Biochemist: The target is the flagellar protein FlaG from Betaproteobacteria: MLQASSEAVANPTPERILQAVHEIRRAVEPIANNLNFSIDQESGKTVIRVVDSKTREFIRQIPSEELLSISHALSRLAGLLVQAKA

The starting binder is a nanobody, numbered sequentially along its chain: QVQLQESGGGLVQTGGSLRLSCKASGRSFSKYYMAWSRQAPGKQREFVASIFSSGKITYYSGSVKGRFTVSRDNAKETVYLQMNDLKPEDSAVYYCAAGSENNVTTRPEDFDYWGRGTQVTVSS

Predicted complex (target, then binder):
Amino acid sequence: MLQASSEAVANPTPERILQAVHEIRRAVEPIANNLNFSIDQESGKTVIRVVDSKTREFIRQIPSEELLSISHALSRLAGLLVQAKA
Amino acid sequence: QVQLQESGGGLVQTGGSLRLSCKASGRSFSKYYMAWSRQAPGKQREFVASIFSSGKITYYSGSVKGRFTVSRDNAKETVYLQMNDLKPEDSAVYYCAAGSENNVTTRPEDFDYWGRGTQVTVSS
């Protein structure tokens, strides 16, 4: 019951994570178009590795939970901007 | 309506390397989410790696992570799979696949187009 809800949030499908990465990449592209993303596992947890596409230097690693939270925040912002007429 | 043709398969010793290519014919290659899958005799086809149309987002199955690298060249309408540190369990027919970025998937049955496959055999 409560544990099942926590596991659903804590263990998103690869498809859900990939879609979120795709949305985030498109949103930041006007500011930083030199980022490459790969999905990785570290200590049994899914993380997203971000690297510079030209230098191939590692920039940072983002936990999948944080990435999904960012994607949700972007969707809320986009919804507010589109709802301006309403 | 895209046709996919794989090449680069062959026989290689354990620990060796191969680079597979998948050439697309038709239009709109640059819009497709592309993937590699493989099928060993008597087993179900399994996902290997995928790459978004931009080339900037990649994903790997756990069995190949760190050993295989997927890439694409949209100008040449080609997807590549660099396979390093090959093992006998990597022996399979490798298939290139294409699908929509509107329905991202890792399940082989959900892709729209498939190539004919190329055989990779890793000897011990």
């Amino acid at each position: 019951m409560l544990q099942a809800s926590s596991e659903a949030v804590a263990n998103p499908t690869p498809e859900r994570i990939l879609q979120a990465v795709h949305e985030i990449r498109r949103a930041v592209e006007p500011i930083a178009n030199n980022l490459n993303f790969s999905i990785d596992q570290e200590s049994g947890k899914t993380v997203i590795r971000v690297v510079d596409s030209k230098t191939r230097e590692f920039i940072r690693q983002i936990p999948s939970e944080e990435l999904l939270s960012i994607s949700h925040a972007l969707s809320r912002l986009a919804g507010l901007l589109v709802q301006a007429k309403a | 309506q895209v046709q996919l043709q794989e090449s680069g398969g062959g026989l290689v010793q354990t620990g060796g390397s191969l680079r597979l290519s998948c050439k697309a014919s038709g239009r709109s290659f640059s819009k497709y989410y592309m993937a590699w899958s493989r099928q060993a005799p008597g087993k179900q086809r399994e996902f290997v790696a995928s790459i978004f149309s931009s080339g900037k987002i990649t994903y790997y199955s756990g069995s190949v992570k760190g050993r295989f690298t997927v890439s694409r060249d949209n100008a040449k309408e080609t997807v590549y799979l660099q396979m390093n540190d090959l093992k006998p369990e990597d022996s399979a027919v490798y298939y290139c696949a294409a699908g929509s970025e509107n329905n991202v998937t890792t399940r082989p049955e959900d892709f729209d187009y498939w190539g004919r496959g190329t055989q990779v055999t890793v000897s011990s």

Structural biologist: Every structure, and every gain, loss or lack of change, is a computational estimate rather than a measurement.

Biochemist: The first candidate is p.Lys56Asn + p.Ile57Phe + p.Thr58Gly, in the binder's CDR2. Lys56 lies against FlaG's Arg25 and Asn36, Ile57 against its Val21, His22, Arg25 and Phe37, and Thr58 pairs with its Phe37 backbone. Is the predicted complex stronger or weaker?

Structural biologist: Far weaker, with no reliable pose. Phenylalanine may crowd the site, or glycine may loosen the backbone pairing.

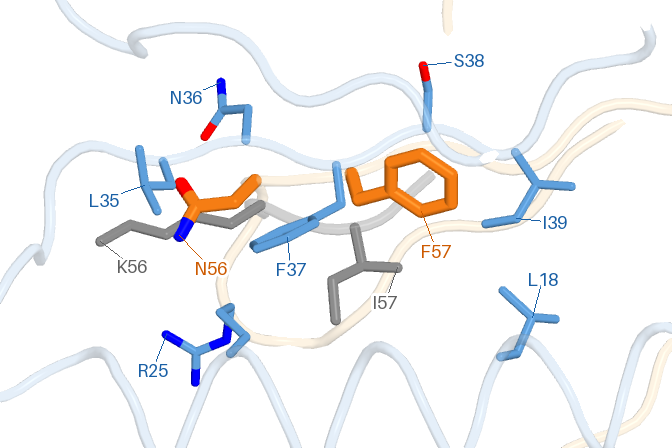
p.Ile57Phe and p.Lys56Asn overlaid on the earlier pose near FlaG's Arg25 and Phe37, with old side chains gray, new ones orange and target residues blue. Each close-up shows one of several predicted models, with close polar atoms joined by dashes; the discussion ignores those that don't recur across predictions.

Biochemist: In CDR3, Thr106 hydrogen-bonds to FlaG's Glu15. Does p.Thr106Tyr hurt predicted binding?

Structural biologist: Yes, badly, and the binder's placement becomes uncertain. The starting design may depend on threonine's bonds to that glutamate.

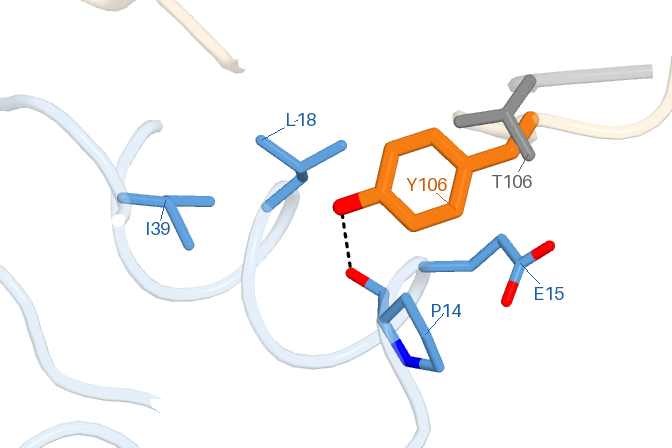
p.Thr106Tyr beside FlaG's Pro14 and Glu15.

Biochemist: Lys56 puts a positive charge beside FlaG's positive Arg25, Thr58 binds through its backbone, and CDR3's Asn103 has no lasting contact. Is p.Lys56His + p.Thr58Glu + p.Asn103Gly predicted to hold on more tightly?

Structural biologist: Seemingly yes, and it becomes the running best. His56 still rests on FlaG's Arg25 and hydrogen-bonds to its Asn36, while Glu58 extends the backbone pairing to its Ile39. Glycine makes no steady contact. Less repulsion and longer pairing could both help, though no mutation is isolated.

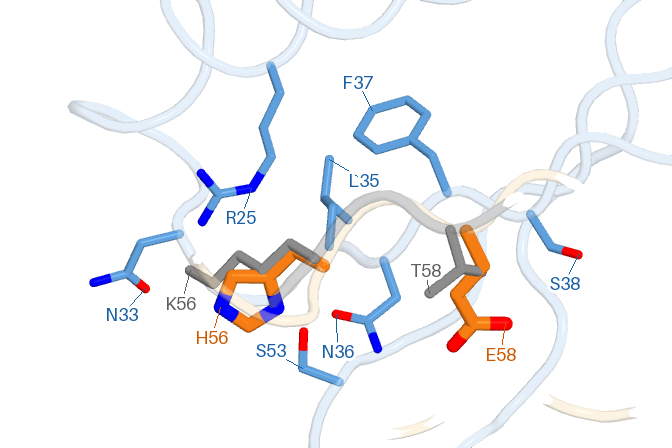
p.Lys56His and p.Thr58Glu near FlaG's Arg25, Asn36 and Phe37.

Biochemist: p.His56Tyr + p.Glu58Asp + p.Glu101Asp changes both new CDR2 residues and a CDR3 glutamate that grazes FlaG's His22. Does it strengthen or weaken the modelled complex?

Structural biologist: It weakens it greatly, leaving no trustworthy pose. Tyrosine may be too large beside the target's strand, and aspartate keeps glutamate's charge but shortens its reach.

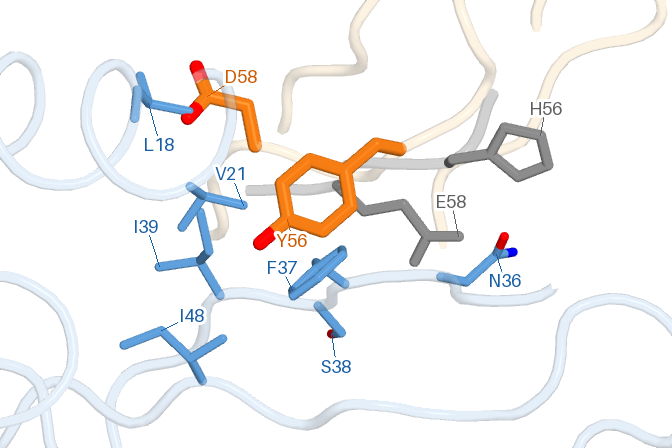
p.His56Tyr and p.Glu58Asp overlaid on the earlier pose near FlaG's Asn36 and Phe37.

Biochemist: CDR2's Tyr59 covers FlaG's Pro14, Leu18 and Ile39, while Thr106 touches its Pro14 and bonds to its Glu15. Does p.Tyr59Trp + p.Thr106Val hurt predicted binding?

Structural biologist: Yes, it does. Tryptophan loses the target's Leu18, and valine, lacking a hydroxyl, keeps no steady contact. Binder Ile57 also leaves FlaG's Phe37. New hydrogen bonds to the target's Asn36 apparently cannot compensate.

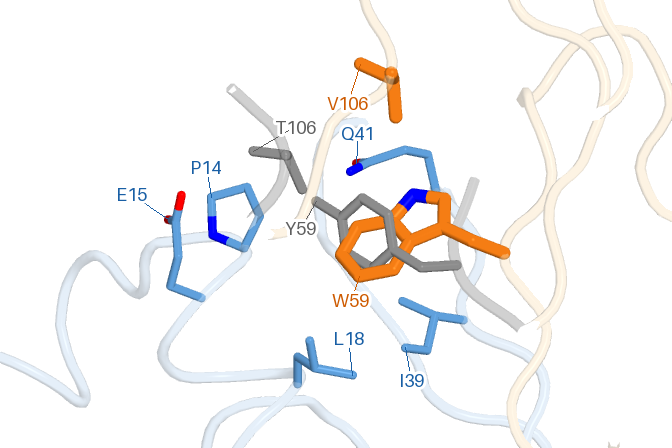
p.Tyr59Trp and p.Thr106Val near FlaG's Pro14, Glu15, Leu18 and Ile39.

Biochemist: Gly55 brushes FlaG's Asn36, just before His56 and Tyr59 with their contacts in CDR2. Is p.Gly55Thr + p.His56Tyr + p.Tyr59Phe expected to grip more tightly?

Structural biologist: Seemingly not; its grip loosens sharply, and no dependable pose emerges. Threonine could strain a turn that suits glycine, but the larger ring at 56 and the missing hydroxyl at 59 are suspects too.

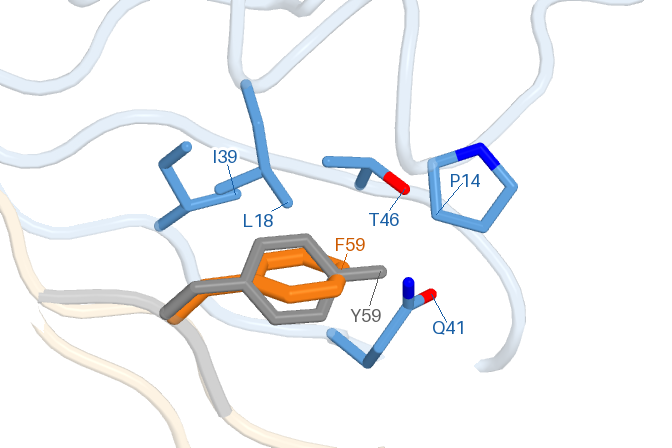
p.Tyr59Phe near FlaG's Pro14, Leu18, Ile39 and Gln41.

Biochemist: Ile57 nestles among FlaG's Val21, His22, Arg25 and Phe37, and CDR3's Thr105 skims its Glu15. Does p.Ile57Pro + p.Thr105Val strengthen or weaken the predicted complex?

Structural biologist: It weakens it severely, and the pose is unresolved. Proline restricts the backbone between two residues that pair with the target, so it is the likelier cause.

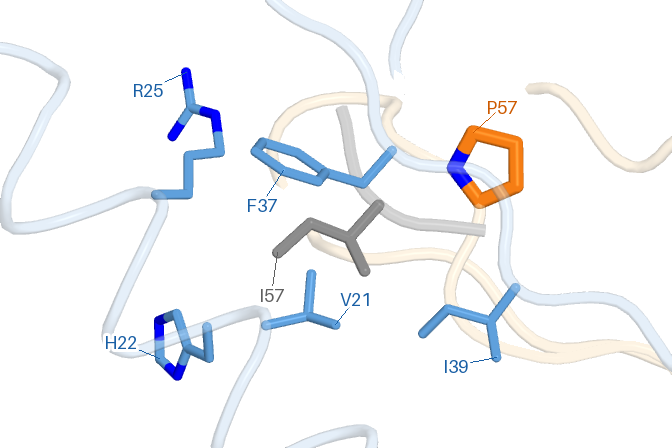
p.Ile57Pro overlaid on the earlier pose near FlaG's Val21, His22, Arg25 and Phe37.

Biochemist: p.His56Tyr + p.Thr105His replaces the histidine bonded to FlaG's Asn36 and that same peripheral threonine. Does it hurt modelled binding?

Structural biologist: Yes, heavily, without a credible pose. Every candidate containing p.His56Tyr has fared this way, which suggests a poor fit, though it never appears alone.

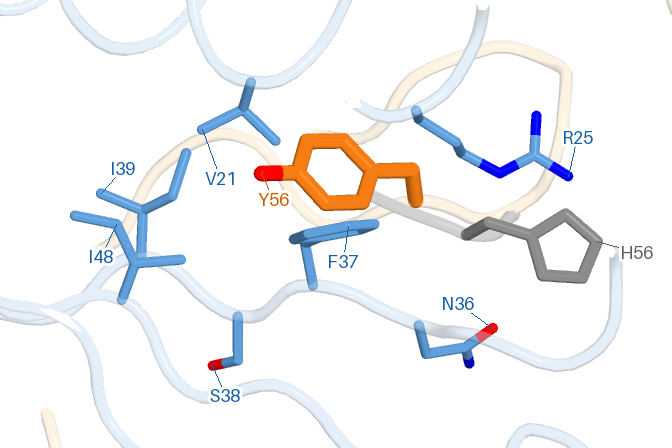
p.His56Tyr overlaid on the earlier pose near FlaG's Arg25 and Asn36.

Biochemist: CDR2's Phe52 lies on FlaG's Leu18 and His22, His56 on its Arg25 and Asn36, and CDR3's Val104 on its Leu18. Is p.Phe52Ser + p.His56Ser + p.Val104Phe predicted to hold more tightly?

Structural biologist: Seemingly not; it is much looser. Ser52 loses steady contact, Ser56 trades histidine's side-chain contacts for a hydrogen bond to FlaG's Arg25, and Phe104 meets its His22 instead of Leu18. Reduced coverage of the helix may explain the drop.

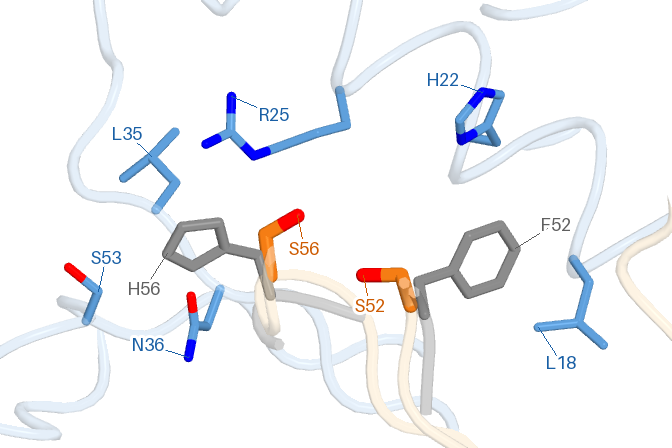
p.His56Ser and p.Phe52Ser near FlaG's Leu18, His22 and Arg25.

Biochemist: Now p.Thr106Tyr is made on the running best, where threonine touches FlaG's Pro14 and bonds to its Glu15. Is the computed complex stronger or weaker?

Structural biologist: Stronger, so this is carried forward. Tyrosine rests on the target's Pro14 and gives up the Glu15 bonds. Binder Gly55 and Glu58 gain hydrogen bonds to FlaG's Asn36, and His56 to its Ser53, while Ile57 leaves its Phe37. The same mutation was very costly in the starting design, so perhaps the revised CDR2 now anchors the binder well enough to let a ring replace those bonds.

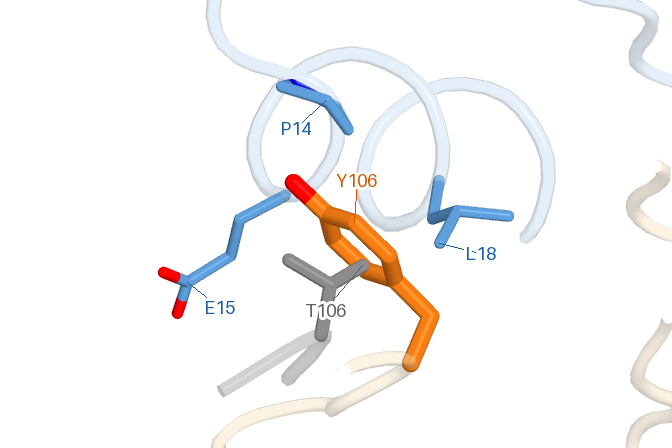
p.Thr106Tyr near FlaG's Pro14, Glu15 and Leu18.

Biochemist: Gly55 now bonds to FlaG's Asn36, Glu58 forms a salt bridge with its Arg56, and Tyr59 reaches its Gln41 as well as the hydrophobic patch. Does p.Gly55Val + p.Glu58Lys + p.Tyr59Arg hurt predicted binding?

Structural biologist: Yes, drastically, and no convincing pose remains. Lysine would face a like charge, arginine would put charge on a nonpolar surface, and valine could strain the turn.

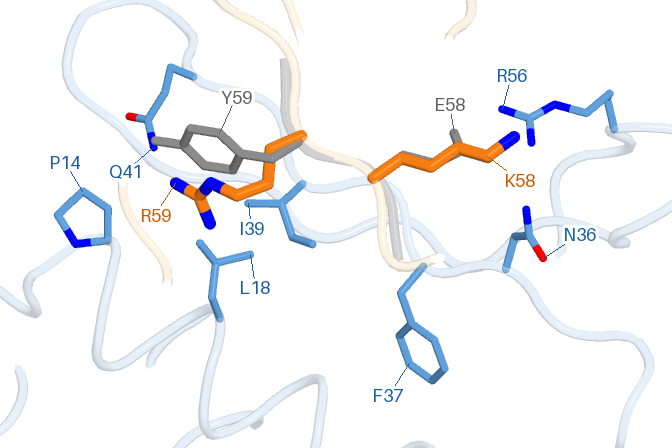
p.Tyr59Arg and p.Glu58Lys overlaid on the earlier pose near FlaG's Leu18, Ile39 and Arg56.

Biochemist: Phe52 contacts FlaG's Leu18 and His22, while CDR3's Ser100 has no stable partner. Is p.Phe52Asp + p.Ser100Gly expected to hold on more tightly?

Structural biologist: Seemingly yes, making it the running best. Asp52 touches only the target's His22, and Gly100 has no steady contact. Binder His56 gains a bond to FlaG's Leu35 backbone, but several contacts with its Gln41 disappear. Aspartate may suit the neighboring histidine, or glycine may relax CDR3; the contacts do not clearly explain the gain.

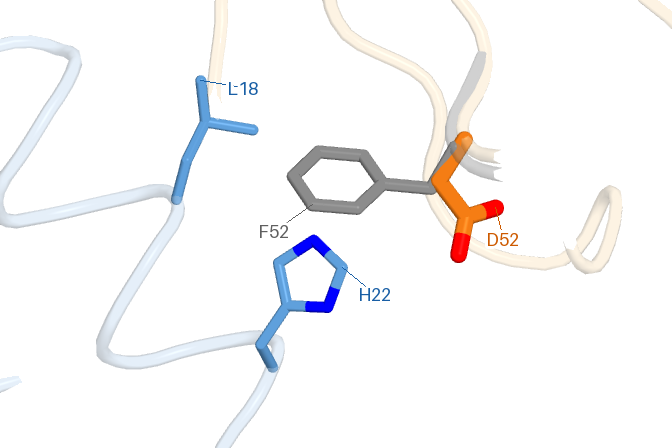
p.Phe52Asp near FlaG's Leu18 and His22.

Biochemist: CDR1's Tyr33 hydrogen-bonds to FlaG's His22, and CDR2's Ser54 just reaches its Arg25. Does p.Tyr33Val + p.Ser54Pro strengthen or weaken the modelled complex?

Structural biologist: It weakens it greatly. Neither replacement keeps a steady contact, Asp52 leaves the target's His22, and His56 loses its bonds to FlaG's Leu35 and Ser53. Gains at the target's Gln41 and Glu15 seem insufficient. Valine cannot supply tyrosine's hydrogen bond, and proline may distort the turn.

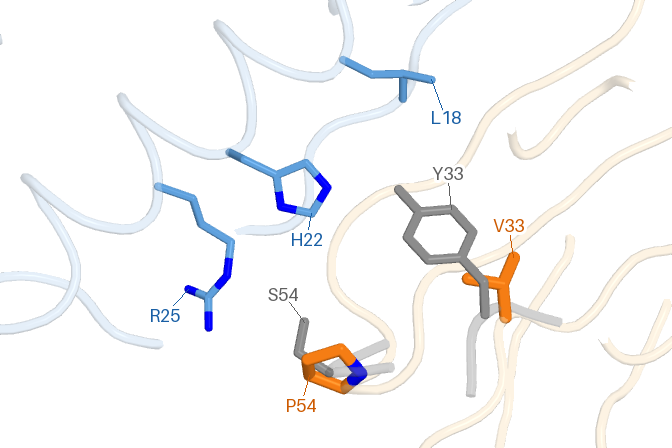
p.Tyr33Val and p.Ser54Pro near FlaG's His22 and Arg25.

Biochemist: p.Tyr33Leu + p.Glu58Gln alters that partner of FlaG's His22 and the partner of its Arg56. Does it hurt predicted binding?

Structural biologist: Yes, severely, with the pose left uncertain. Leucine has no hydroxyl, and glutamine keeps glutamate's shape without its charge, so either lost interaction could matter.

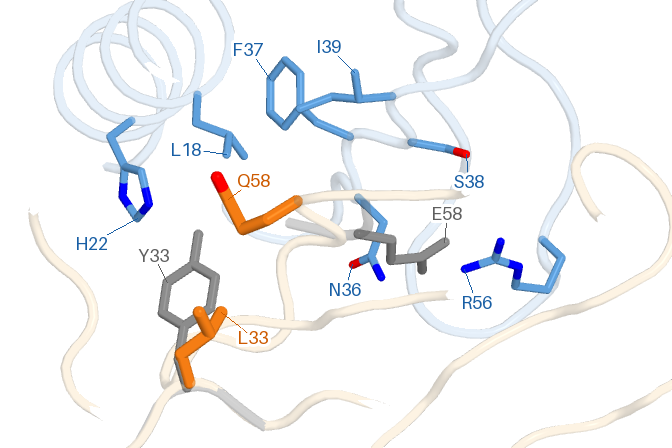
p.Glu58Gln and p.Tyr33Leu overlaid on the earlier pose near FlaG's His22, Asn36 and Arg56.

Biochemist: Glu58 engages FlaG's Asn36 and Arg56, while Thr105 now grazes its Leu18. Is p.Glu58Ser + p.Thr105Met predicted to grip more tightly?

Structural biologist: Seemingly not; its grip slackens greatly. Methionine settles on the target's Leu18, and serine keeps the backbone pairing. However, both side-chain interactions of Glu58 vanish, along with neighboring bonds from Gly55 and His56. Backbone pairing alone therefore looks insufficient here.

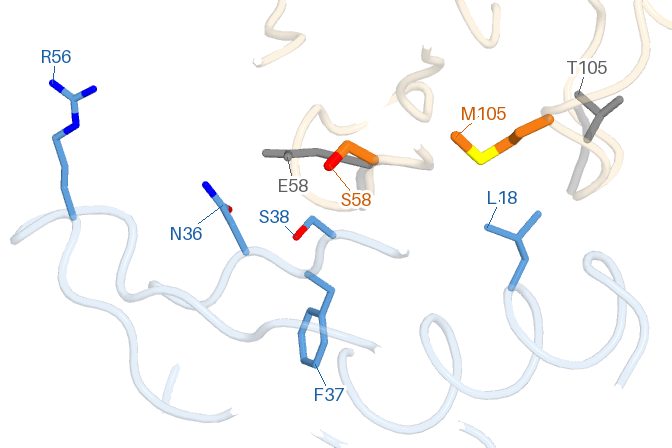
p.Glu58Ser and p.Thr105Met near FlaG's Leu18, Asn36 and Arg56.

Biochemist: Asp52 touches FlaG's His22, Ile57 its Val21, His22 and Arg25, and Tyr106 its Pro14. Does p.Asp52Gly + p.Ile57Val + p.Tyr106Ile strengthen or weaken the computed complex?

Structural biologist: It weakens it sharply, and no pose is reliable. All three side chains shrink, plausibly leaving gaps along the target's helix.

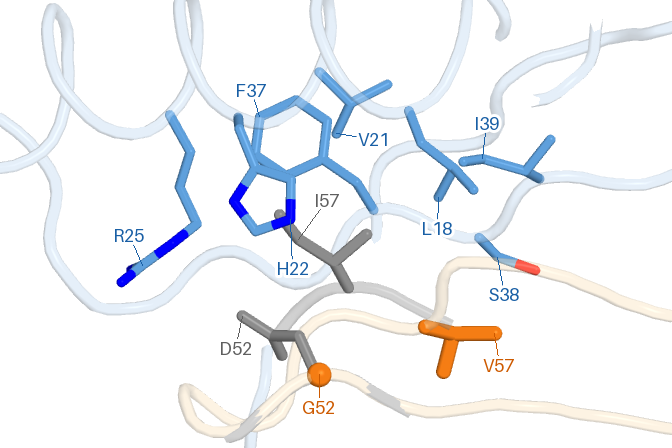
p.Ile57Val and p.Asp52Gly overlaid on the earlier pose near FlaG's Val21, His22 and Arg25.

Biochemist: p.Ile57Trp alone replaces that isoleucine against FlaG's Val21, His22 and Arg25. Does it hurt predicted binding?

Structural biologist: Yes, greatly, and the binder cannot be placed with confidence. Tryptophan is probably too bulky. Since candidates with phenylalanine, proline or valine here also fare poorly, the site may need isoleucine's particular shape.

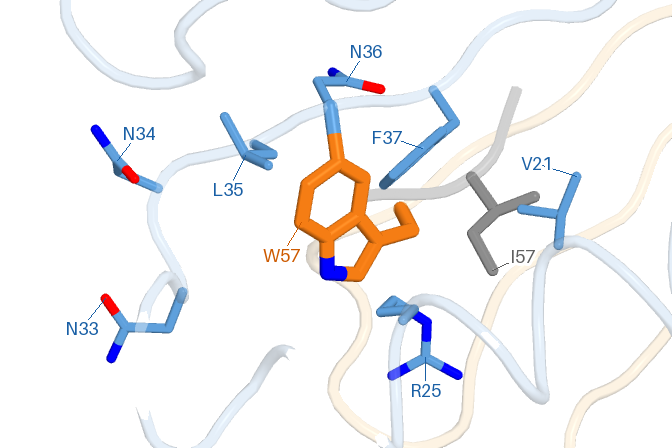
p.Ile57Trp near FlaG's Val21, Arg25 and Phe37.

Biochemist: Which design is best overall?

Structural biologist: The one carrying p.Phe52Asp + p.Lys56His + p.Thr58Glu + p.Ser100Gly + p.Asn103Gly + p.Thr106Tyr. It has a confidently modelled interface and is predicted to bind far better than the start: QVQLQESGGGLVQTGGSLRLSCKASGRSFSKYYMAWSRQAPGKQREFVASIDSSGHIEYYSGSVKGRFTVSRDNAKETVYLQMNDLKPEDSAVYYCAAGGENGVTYRPEDFDYWGRGTQVTVSS

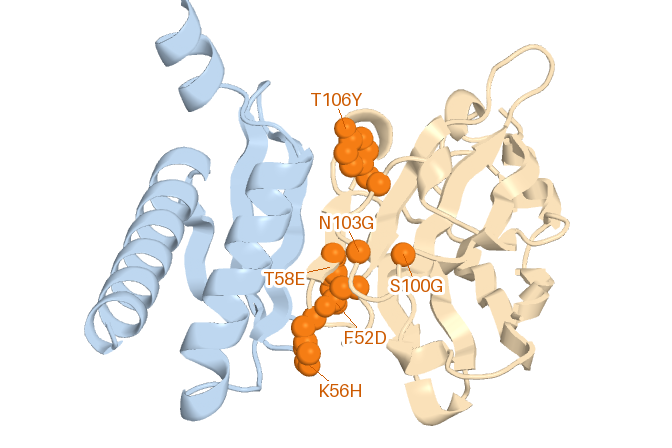
The whole final complex, with FlaG pale blue, the binder pale orange and side chains that differ from the start as orange spheres.

Biochemist: What does this target want from a binder?

Structural biologist: The predictions favor a CDR2 that pairs with FlaG's strand at Phe37 and Ile39, through the backbone of binder residues 56, 58 and 60. They favor glycine at 55 and histidine at 56 beside the target's Asn36, and a long, acidic side chain at 58 to reach its Arg56.

Along FlaG's helix, they favor Ile57 against its Val21, His22 and Arg25, with Tyr33 and Asp52 at its His22. Binder Tyr59 and Val104 cover the target's Leu18, and Arg107 forms a salt bridge with its Glu15. Tyr106 suits FlaG's Pro14, but is favored only in the revised binder.

They disfavor extra bulk at 57 most directly. With less certainty, because those mutations come in groups, they also disfavor tyrosine at 56, proline in CDR2, branched residues at 55, replacing Tyr33 or Tyr59, and shortening, neutralizing or reversing the charge of Glu58.